Binder design against human Mucin-6

The target was human Mucin-6 (MUC6).

Target sequence: GHCSLEGGSFVTTFDARPYRFHGTCTYILLQSPQLPEDGALMAVYDKSGVSHSETSLVAVVYLSRQDKIVISQDEVVTNNGEAKWLPYKTRNITVFRQTSTHLQMATSFGLELVVQLRPIFQAYVTVGPQFRGQTRGLCGNFNGDTTDDFTTSMGIAEGTASLFVDSWRAGNCPAALERETDPCS

Starting minibinder sequence: DTLREEAERLYDEARKLMREAIRAFEAGNFEEAFRLAMEAGRLITEAIRLAAEAIKEGDTDPWTILLLRYAEWLAEIVEEFIERVAEEL

The two are predicted to dock like this:
Amino acid sequence: GHCSLEGGSFVTTFDARPYRFHGTCTYILLQSPQLPEDGALMAVYDKSGVSHSETSLVAVVYLSRQDKIVISQDEVVTNNGEAKWLPYKTRNITVFRQTSTHLQMATSFGLELVVQLRPIFQAYVTVGPQFRGQTRGLCGNFNGDTTDDFTTSMGIAEGTASLFVDSWRAGNCPAALERETDPCS
Amino acid sequence: DTLREEAERLYDEARKLMREAIRAFEAGNFEEAFRLAMEAGRLITEAIRLAAEAIKEGDTDPWTILLLRYAEWLAEIVEEFIERVAEEL
Repeated sequence: GHCSLEGGSFVTTFDARPYRFHGTCTYILLQSPQLPEDGALMAVYDKSGVSHSETSLVAVVYLSRQDKIVISQDEVVTNNGEAKWLPYKTRNITVFRQTSTHLQMATSFGLELVVQLRPIFQAYVTVGPQFRGQTRGLCGNFNGDTTDDFTTSMGIAEGTASLFVDSWRAGNCPAALERETDPCS
Repeated sequence: DTLREEAERLYDEARKLMREAIRAFEAGNFEEAFRLAMEAGRLITEAIRLAAEAIKEGDTDPWTILLLRYAEWLAEIVEEFIERVAEEL
């Protein structure tokens, strides 16, 4: 299964459903019982350039009970707040420079993350077949059916990306909650 | 002991009980499976409440939100399992 985070906040789910959103928060990209230690992959978005309405990916985070690995657009990799020299290895995870412009996080549990650092910060998530039907978050549920890929954190399938995305917030994002109640005057 | 730490403990215990309930169900012990799943449901309901309260009181750690999301998902699984076991009783 493949999920991509590209350009101006474009996402393509594991079931190949494309969508776009505008947000400045940390979001749960992927959670699954297949991830050890209650792990999750998270995506951090912030305002991009000169446009107030445009947002872009600025970091990808792998969070578990043991690790908080951050890969940020400034090309620094940290774990639990400490900068790490690449290649960086834990028991189950290896982060290394794949090319001059790409980093890769490889794991023993079927998750692979490739991060394009330049020219635009983008991320590509690959999961093995054991994840089929066992994912939640911005990458969808990986069940072969695009009609329910917008399933919220409360288990409700939505028809719009905005409600779905807002339900997966994972951080201090007061503006995102206010946007949910202020659809535009 | 923070609200998040207690929620975490209850979530972990609920997961353990659910594994036991599933094993009982697979062995045909439907009354035991039902009892264990009901207990897991009570613990996970309290774990959800505690995690949500921690967030409301200002816990901004992404782990607390992730814990809540996992607890909510487990609650759905527990509810579905209880209904499934009840059909065998």

All structures and effects on binding described here were predicted by a computational model, and none was measured in a laboratory.

Round 1. The binder edits p.Arg19Glu + p.Glu76Asp were predicted to be tolerated, with no advantage over the starting design, which remained the parent sequence. Position 19, on helix 1, made no lasting contact with the target as either arginine or glutamate. On helix 3, Glu76 formed a salt bridge with target Arg136, and Asp76 preserved it. Aspartate carries the same charge on a side chain one methylene group shorter, so this pairing appeared to allow some latitude in reach.

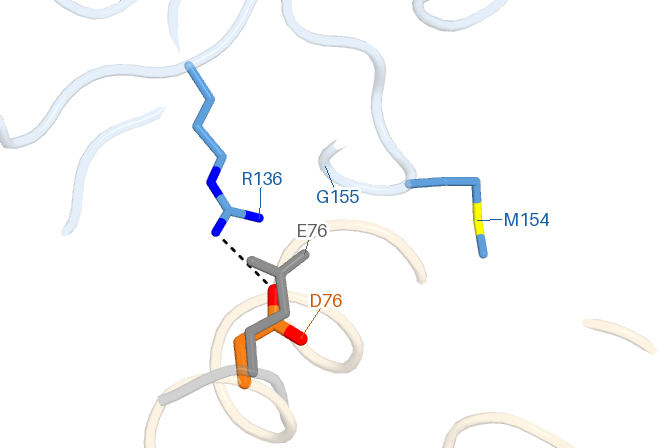
The binder edit p.Glu76Asp is shown with the old side chain in gray, the new one in orange, and target Arg136, Met154 and Gly155 in blue. In every panel, a dashed line is a polar contact in that particular model; the text goes by what most predictions agree on, which may be fewer bonds.

Round 2. With p.Arg19Glu + p.Glu72Asp, the design came out behind the parent sequence in the prediction and was dropped. Position 19 again had no stable partner, while helix 3 residue 72 only grazed target Ser153 and Met154, whether glutamate or aspartate. These contacts did not explain the setback. Aspartate's lower helix propensity may have contributed, although neither edit was tested alone.

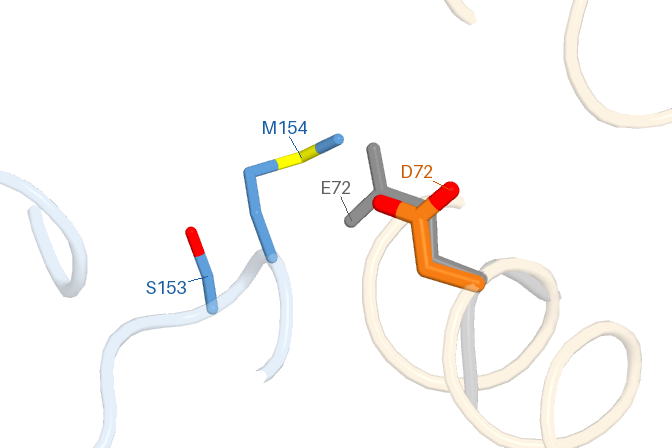
The binder edit p.Glu72Asp is shown with target Ser153 and Met154.

Round 3. The pair p.Thr60Glu + p.Ile65Tyr was predicted to boost binding greatly, and this design became the parent sequence. In the binder loop before helix 3, Glu60 rested against target Asn172, as threonine had. On helix 3, Tyr65 took over isoleucine's contacts with target Ala170 and Gly171. Alanine and glycine leave the backbone accessible, so a broad aromatic ring may have covered this target loop better than a branched aliphatic side chain. This round alone could not apportion the gain between the two edits.

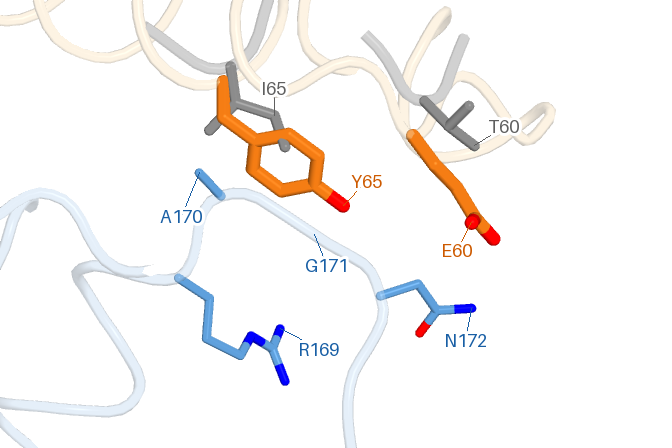
The binder edits p.Thr60Glu + p.Ile65Tyr are shown with target Arg169, Ala170, Gly171 and Asn172.

Round 4. After p.Arg19Glu + p.Tyr65Ile, the modelled interface deteriorated, and the parent sequence was retained. Binder residue 19 still did not engage the target, and the restored Ile65 lay against target Ala170 and Gly171, as tyrosine had. Since Glu19 had been part of a tolerated pair in round 1, loss of the ring was the likelier cause, though it was not isolated.

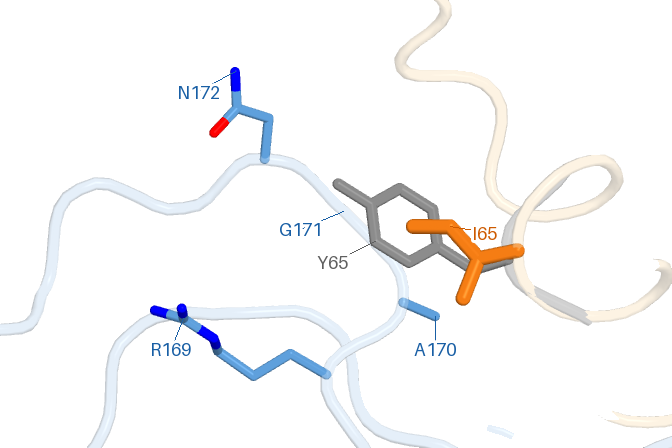
The binder edit p.Tyr65Ile is shown with target Arg169, Ala170, Gly171 and Asn172.

Round 5. The edits p.Met38Lys + p.Glu60Asp left predicted binding essentially unchanged and were not kept. Position 38, on binder helix 2, had no consistent target partner before or after. Whereas Glu60 had leaned on target Asn172, the shorter Asp60 only brushed Ala170, Gly171 and Asn172. Meanwhile, binder Tyr65 gained hydrogen bonds to target Arg169 and the backbone of Gly171, perhaps offsetting the lighter packing.

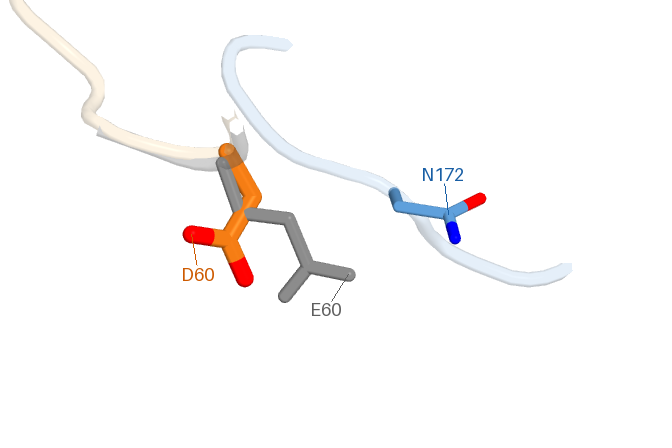
The binder edit p.Glu60Asp is shown with target Asn172.

Round 6. The single edit p.Ile22Glu came out level in the prediction, so the parent sequence stood. Neither side chain at this helix 1 position held a contact with the target, which probably explained why a charge could replace a hydrophobic group. Elsewhere, binder Tyr11 gained packing against target Asp38, and binder Tyr65 formed hydrogen bonds to the target backbone at Gly171 and Asn172. Binder Arg69 lost its hydrogen bond to target Ser153.

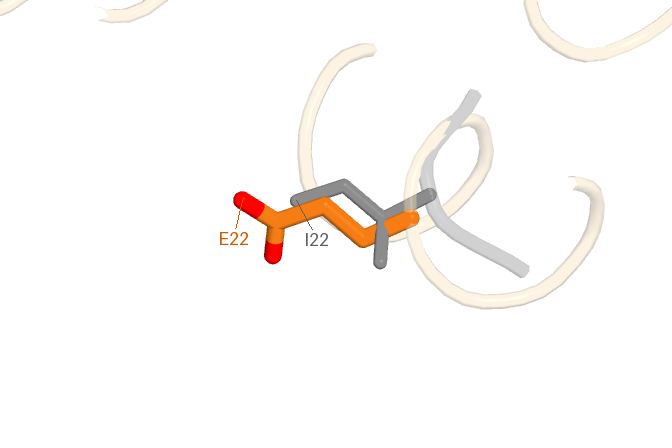
The binder edit p.Ile22Glu is shown, with no target residue near enough to be drawn.

Round 7. Combining p.Ile22Glu + p.Glu60Asp was predicted to be neutral, and the pair was not carried forward. Binder residue 22 remained without a partner, and Asp60 exchanged glutamate's packing against target Asn172 for glancing contact with Ala170, Gly171 and Asn172. Binder Tyr65 gained a hydrogen bond to the target backbone at Gly171, while binder Arg69 lost its bond to target Ser153. A close approach of like charges, binder Asp12 and target Asp38, also disappeared without any net benefit.

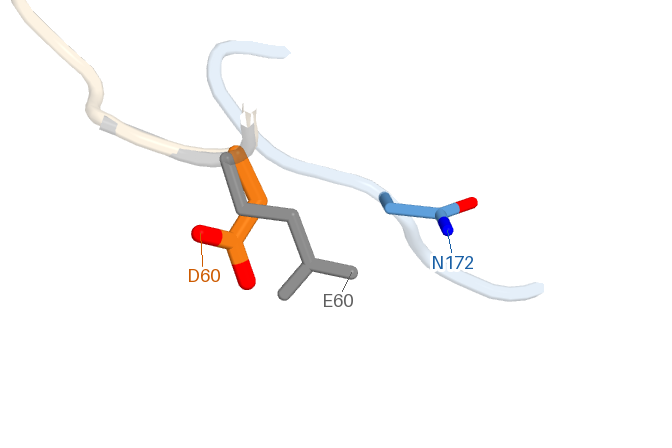
Target Asn172 is drawn beside the binder edit p.Glu60Asp.

Round 8. On its own, p.Glu60Asp came out slightly ahead in the prediction and entered the parent sequence. The binder loop residue again gave up its packing against target Asn172 and merely skimmed Ala170, Gly171 and Asn172. Binder Tyr65 gained the hydrogen bond to the backbone of target Gly171, and binder Arg69 lost the one to target Ser153. A shorter residue at 60 may have let the tyrosine settle against the target loop. Any benefit was small, however, since the same edit had brought no gain with its partners in rounds 5 and 7.

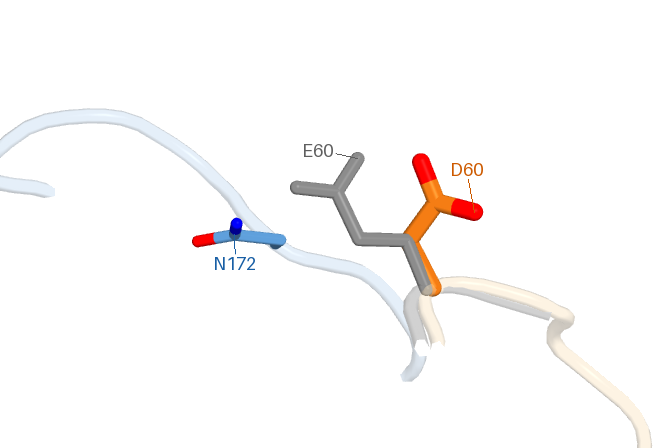
The edit p.Glu60Asp in the binder is shown next to target Asn172.

Round 9. The edits p.Ala52Tyr + p.Ala86Glu were predicted to be tolerated but brought no gain, leaving the parent sequence in place. On helix 2, Tyr52 just reached target Met154, where alanine had made no regular contact. Position 86, on helix 3, engaged the target in neither form. Binder Asp60 gained packing against target Gly171 and Asn172 and a hydrogen bond to the latter's backbone, while binder Tyr65 lost packing against target Arg169. The added ring apparently met too little of the target to matter.

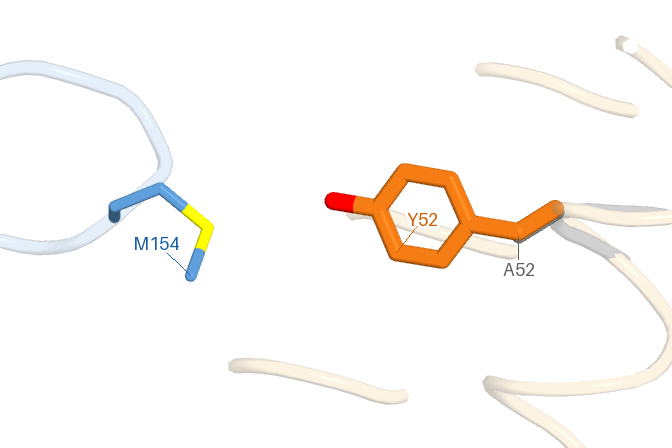
The binder edit p.Ala52Tyr is shown with target Met154.

Round 10. The set p.Tyr11Phe + p.Ile22Glu + p.Leu50Glu + p.Ala52Tyr + p.Ala86Glu finished about even with the parent sequence in the prediction and was not adopted. On helix 1, Tyr11 had formed a hydrogen bond to target Asp38, whereas Phe11, lacking the hydroxyl, only lightly touched target Asp38 and Arg65. Binder Tyr52 again grazed target Met154, and binder positions 22, 50 (on helix 2) and 86 had no persistent contacts before or after. Binder Tyr65 lost its packing against target Arg169 and its bond to the Gly171 backbone. These hydrogen bonds therefore seemed dispensable, unless other edits compensated.

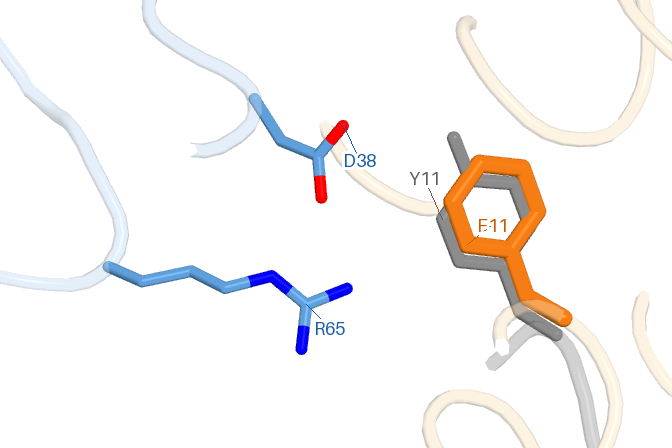
The binder edit p.Tyr11Phe is shown with target Asp38 and Arg65.

Round 11. Applied to the parent sequence now carrying Asp60, p.Arg19Glu + p.Tyr65Ile was predicted to diminish binding and was discarded. Binder Tyr65 had covered target Arg169, Ala170 and Gly171 and formed a hydrogen bond to the Gly171 backbone. Isoleucine, smaller and without a hydroxyl, kept only the packing against Ala170 and Gly171. Binder residue 19 stayed unengaged, and a new contact between binder Leu66 and target Leu63 did not rescue the design. As in round 4, the result suggested a preference for tyrosine at 65, with the caveat that Glu19 was also present.

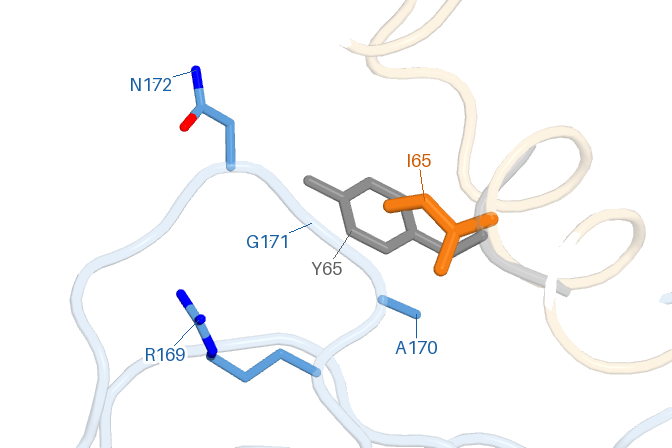
Target Arg169, Ala170, Gly171 and Asn172 are drawn with the binder edit p.Tyr65Ile.

Round 12. The pair p.Asp12Gln + p.Leu66Tyr was predicted to be severely damaging, and the parent sequence was kept. On helix 1, Asp12 had formed a salt bridge with target Arg65, despite lying near the like charge of target Asp38. On helix 3, Leu66 had nestled against the target strand residues Ala40 and Met42. The edited binder could not be placed reliably, so its contacts were unknown. Neutral glutamine could not have preserved the salt bridge, and tyrosine may have been too bulky or polar for the hydrophobic patch. Either edit, or both, could have been responsible.

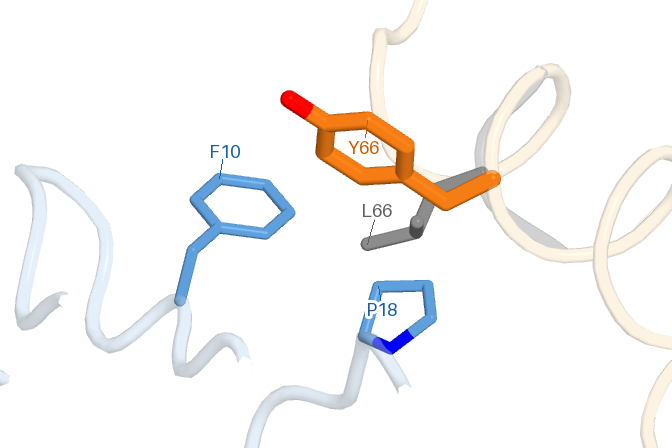
The binder edit p.Leu66Tyr is shown with target Phe10 and Pro18, with the old binder superimposed on the new pose.

Round 13. With p.Tyr11Phe + p.Ile22Glu + p.Met38Lys + p.Thr45Glu, the modelled interface improved slightly, and all four edits joined the parent sequence. Binder Phe11 again traded tyrosine's hydrogen bond to target Asp38 for faint contact with Asp38 and Arg65. Binder positions 22, 38 and 45, the last also on helix 2, had no sustained target contact in either design. The contacts did not account for the small gain, and no single edit could be credited.

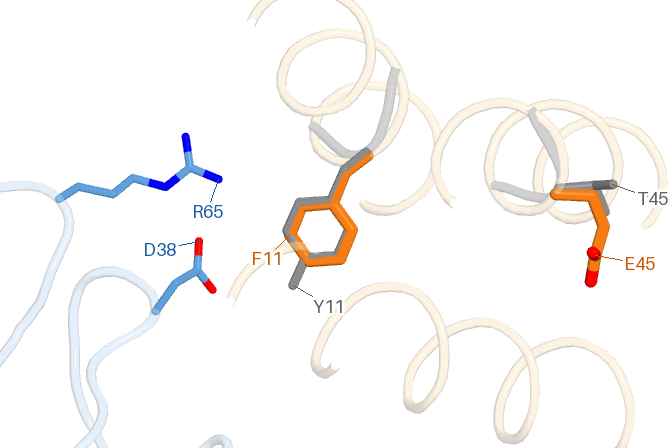
The binder edits p.Tyr11Phe + p.Thr45Glu are shown with target Asp38 and Arg65.

Round 14. The design with p.Arg15Lys + p.Pro62Trp + p.Tyr65Asn came out far behind in the prediction and was rejected. In the parent sequence, Arg15 on helix 1 formed a salt bridge with target Asp38 while lying near the like charge of target Arg65, and Pro62 on helix 3 sat against target Met42. Binder Tyr65 covered target Arg169 to Gly171 and formed hydrogen bonds to the backbone of Gly171 and Asn172. No trustworthy arrangement of the complex emerged after the edits. Lysine may have altered the salt bridge geometry, tryptophan may have crowded Met42, and asparagine lacked the ring's broad surface, but these possibilities could not be separated.

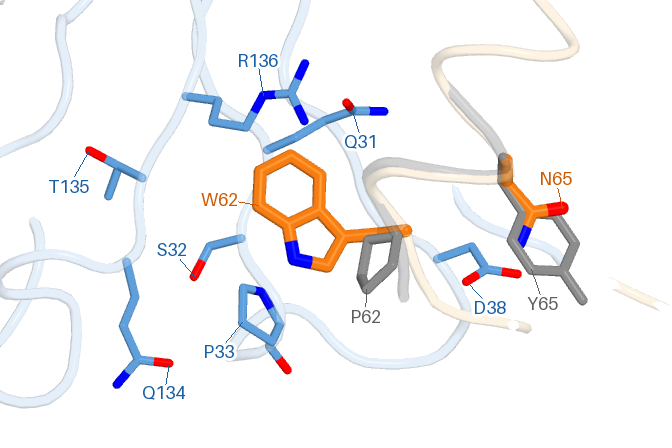
The binder edits p.Pro62Trp + p.Tyr65Asn are shown with target Gln31, Ser32, Pro33, Asp38, Gln134, Thr135 and Arg136, with the old binder superimposed on the new pose.

The best design overall came from round 13. It had a confidently modelled interface and came out far ahead of the starting design in the prediction, differing from it by p.Tyr11Phe + p.Ile22Glu + p.Met38Lys + p.Thr45Glu + p.Thr60Asp + p.Ile65Tyr.

Final sequence: DTLREEAERLFDEARKLMREAERAFEAGNFEEAFRLAKEAGRLIEEAIRLAAEAIKEGDDDPWTYLLLRYAEWLAEIVEEFIERVAEEL

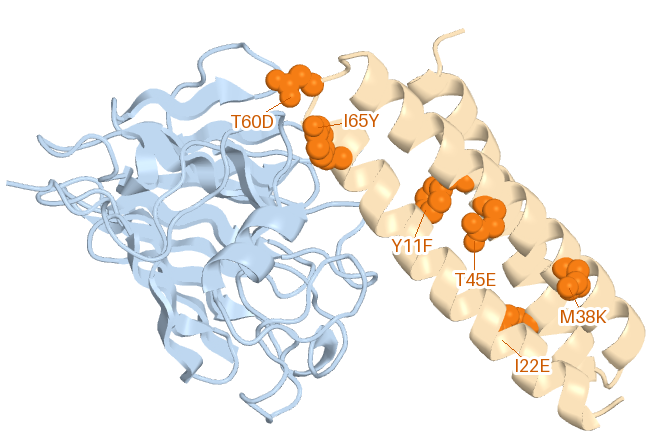
The whole final complex is shown with the target in pale blue, the binder in pale orange, and side chains that differ from the start as orange spheres.

Against Mucin-6, the predictions favored an interface carried mainly by binder helix 3. The best designs placed tyrosine at 65, offering a ring and a hydrogen-bonding hydroxyl to the target loop from Arg169 to Asn172, with an acidic residue at binder position 60, marginally better as aspartate. Nonpolar Pro62 and Leu66 covered the target's Ala40 and Met42 patch. Several large binder residues were never varied, so their roles rested on modelled contacts alone: Trp63 met target Asp38, Leu63 and Arg65; Arg69 met target Ile28, Ser153 and Trp168; Tyr70 bonded to the target backbone at Ser32 and Gly39; and Trp73 spanned the target loops around Pro33 and Thr135.

Around this core, the favored design paired opposite charges: binder Glu8 and Asp12 with target Arg65, binder Arg15 with target Asp38, and an acid at binder position 76 with target Arg136. Added charges away from the interface generally changed little. The predictions argued against the combinations that removed Tyr65 or shortened Glu72, and most strongly against those that put a bulky aromatic residue at binder position 62 or 66 while also altering a salt bridge partner.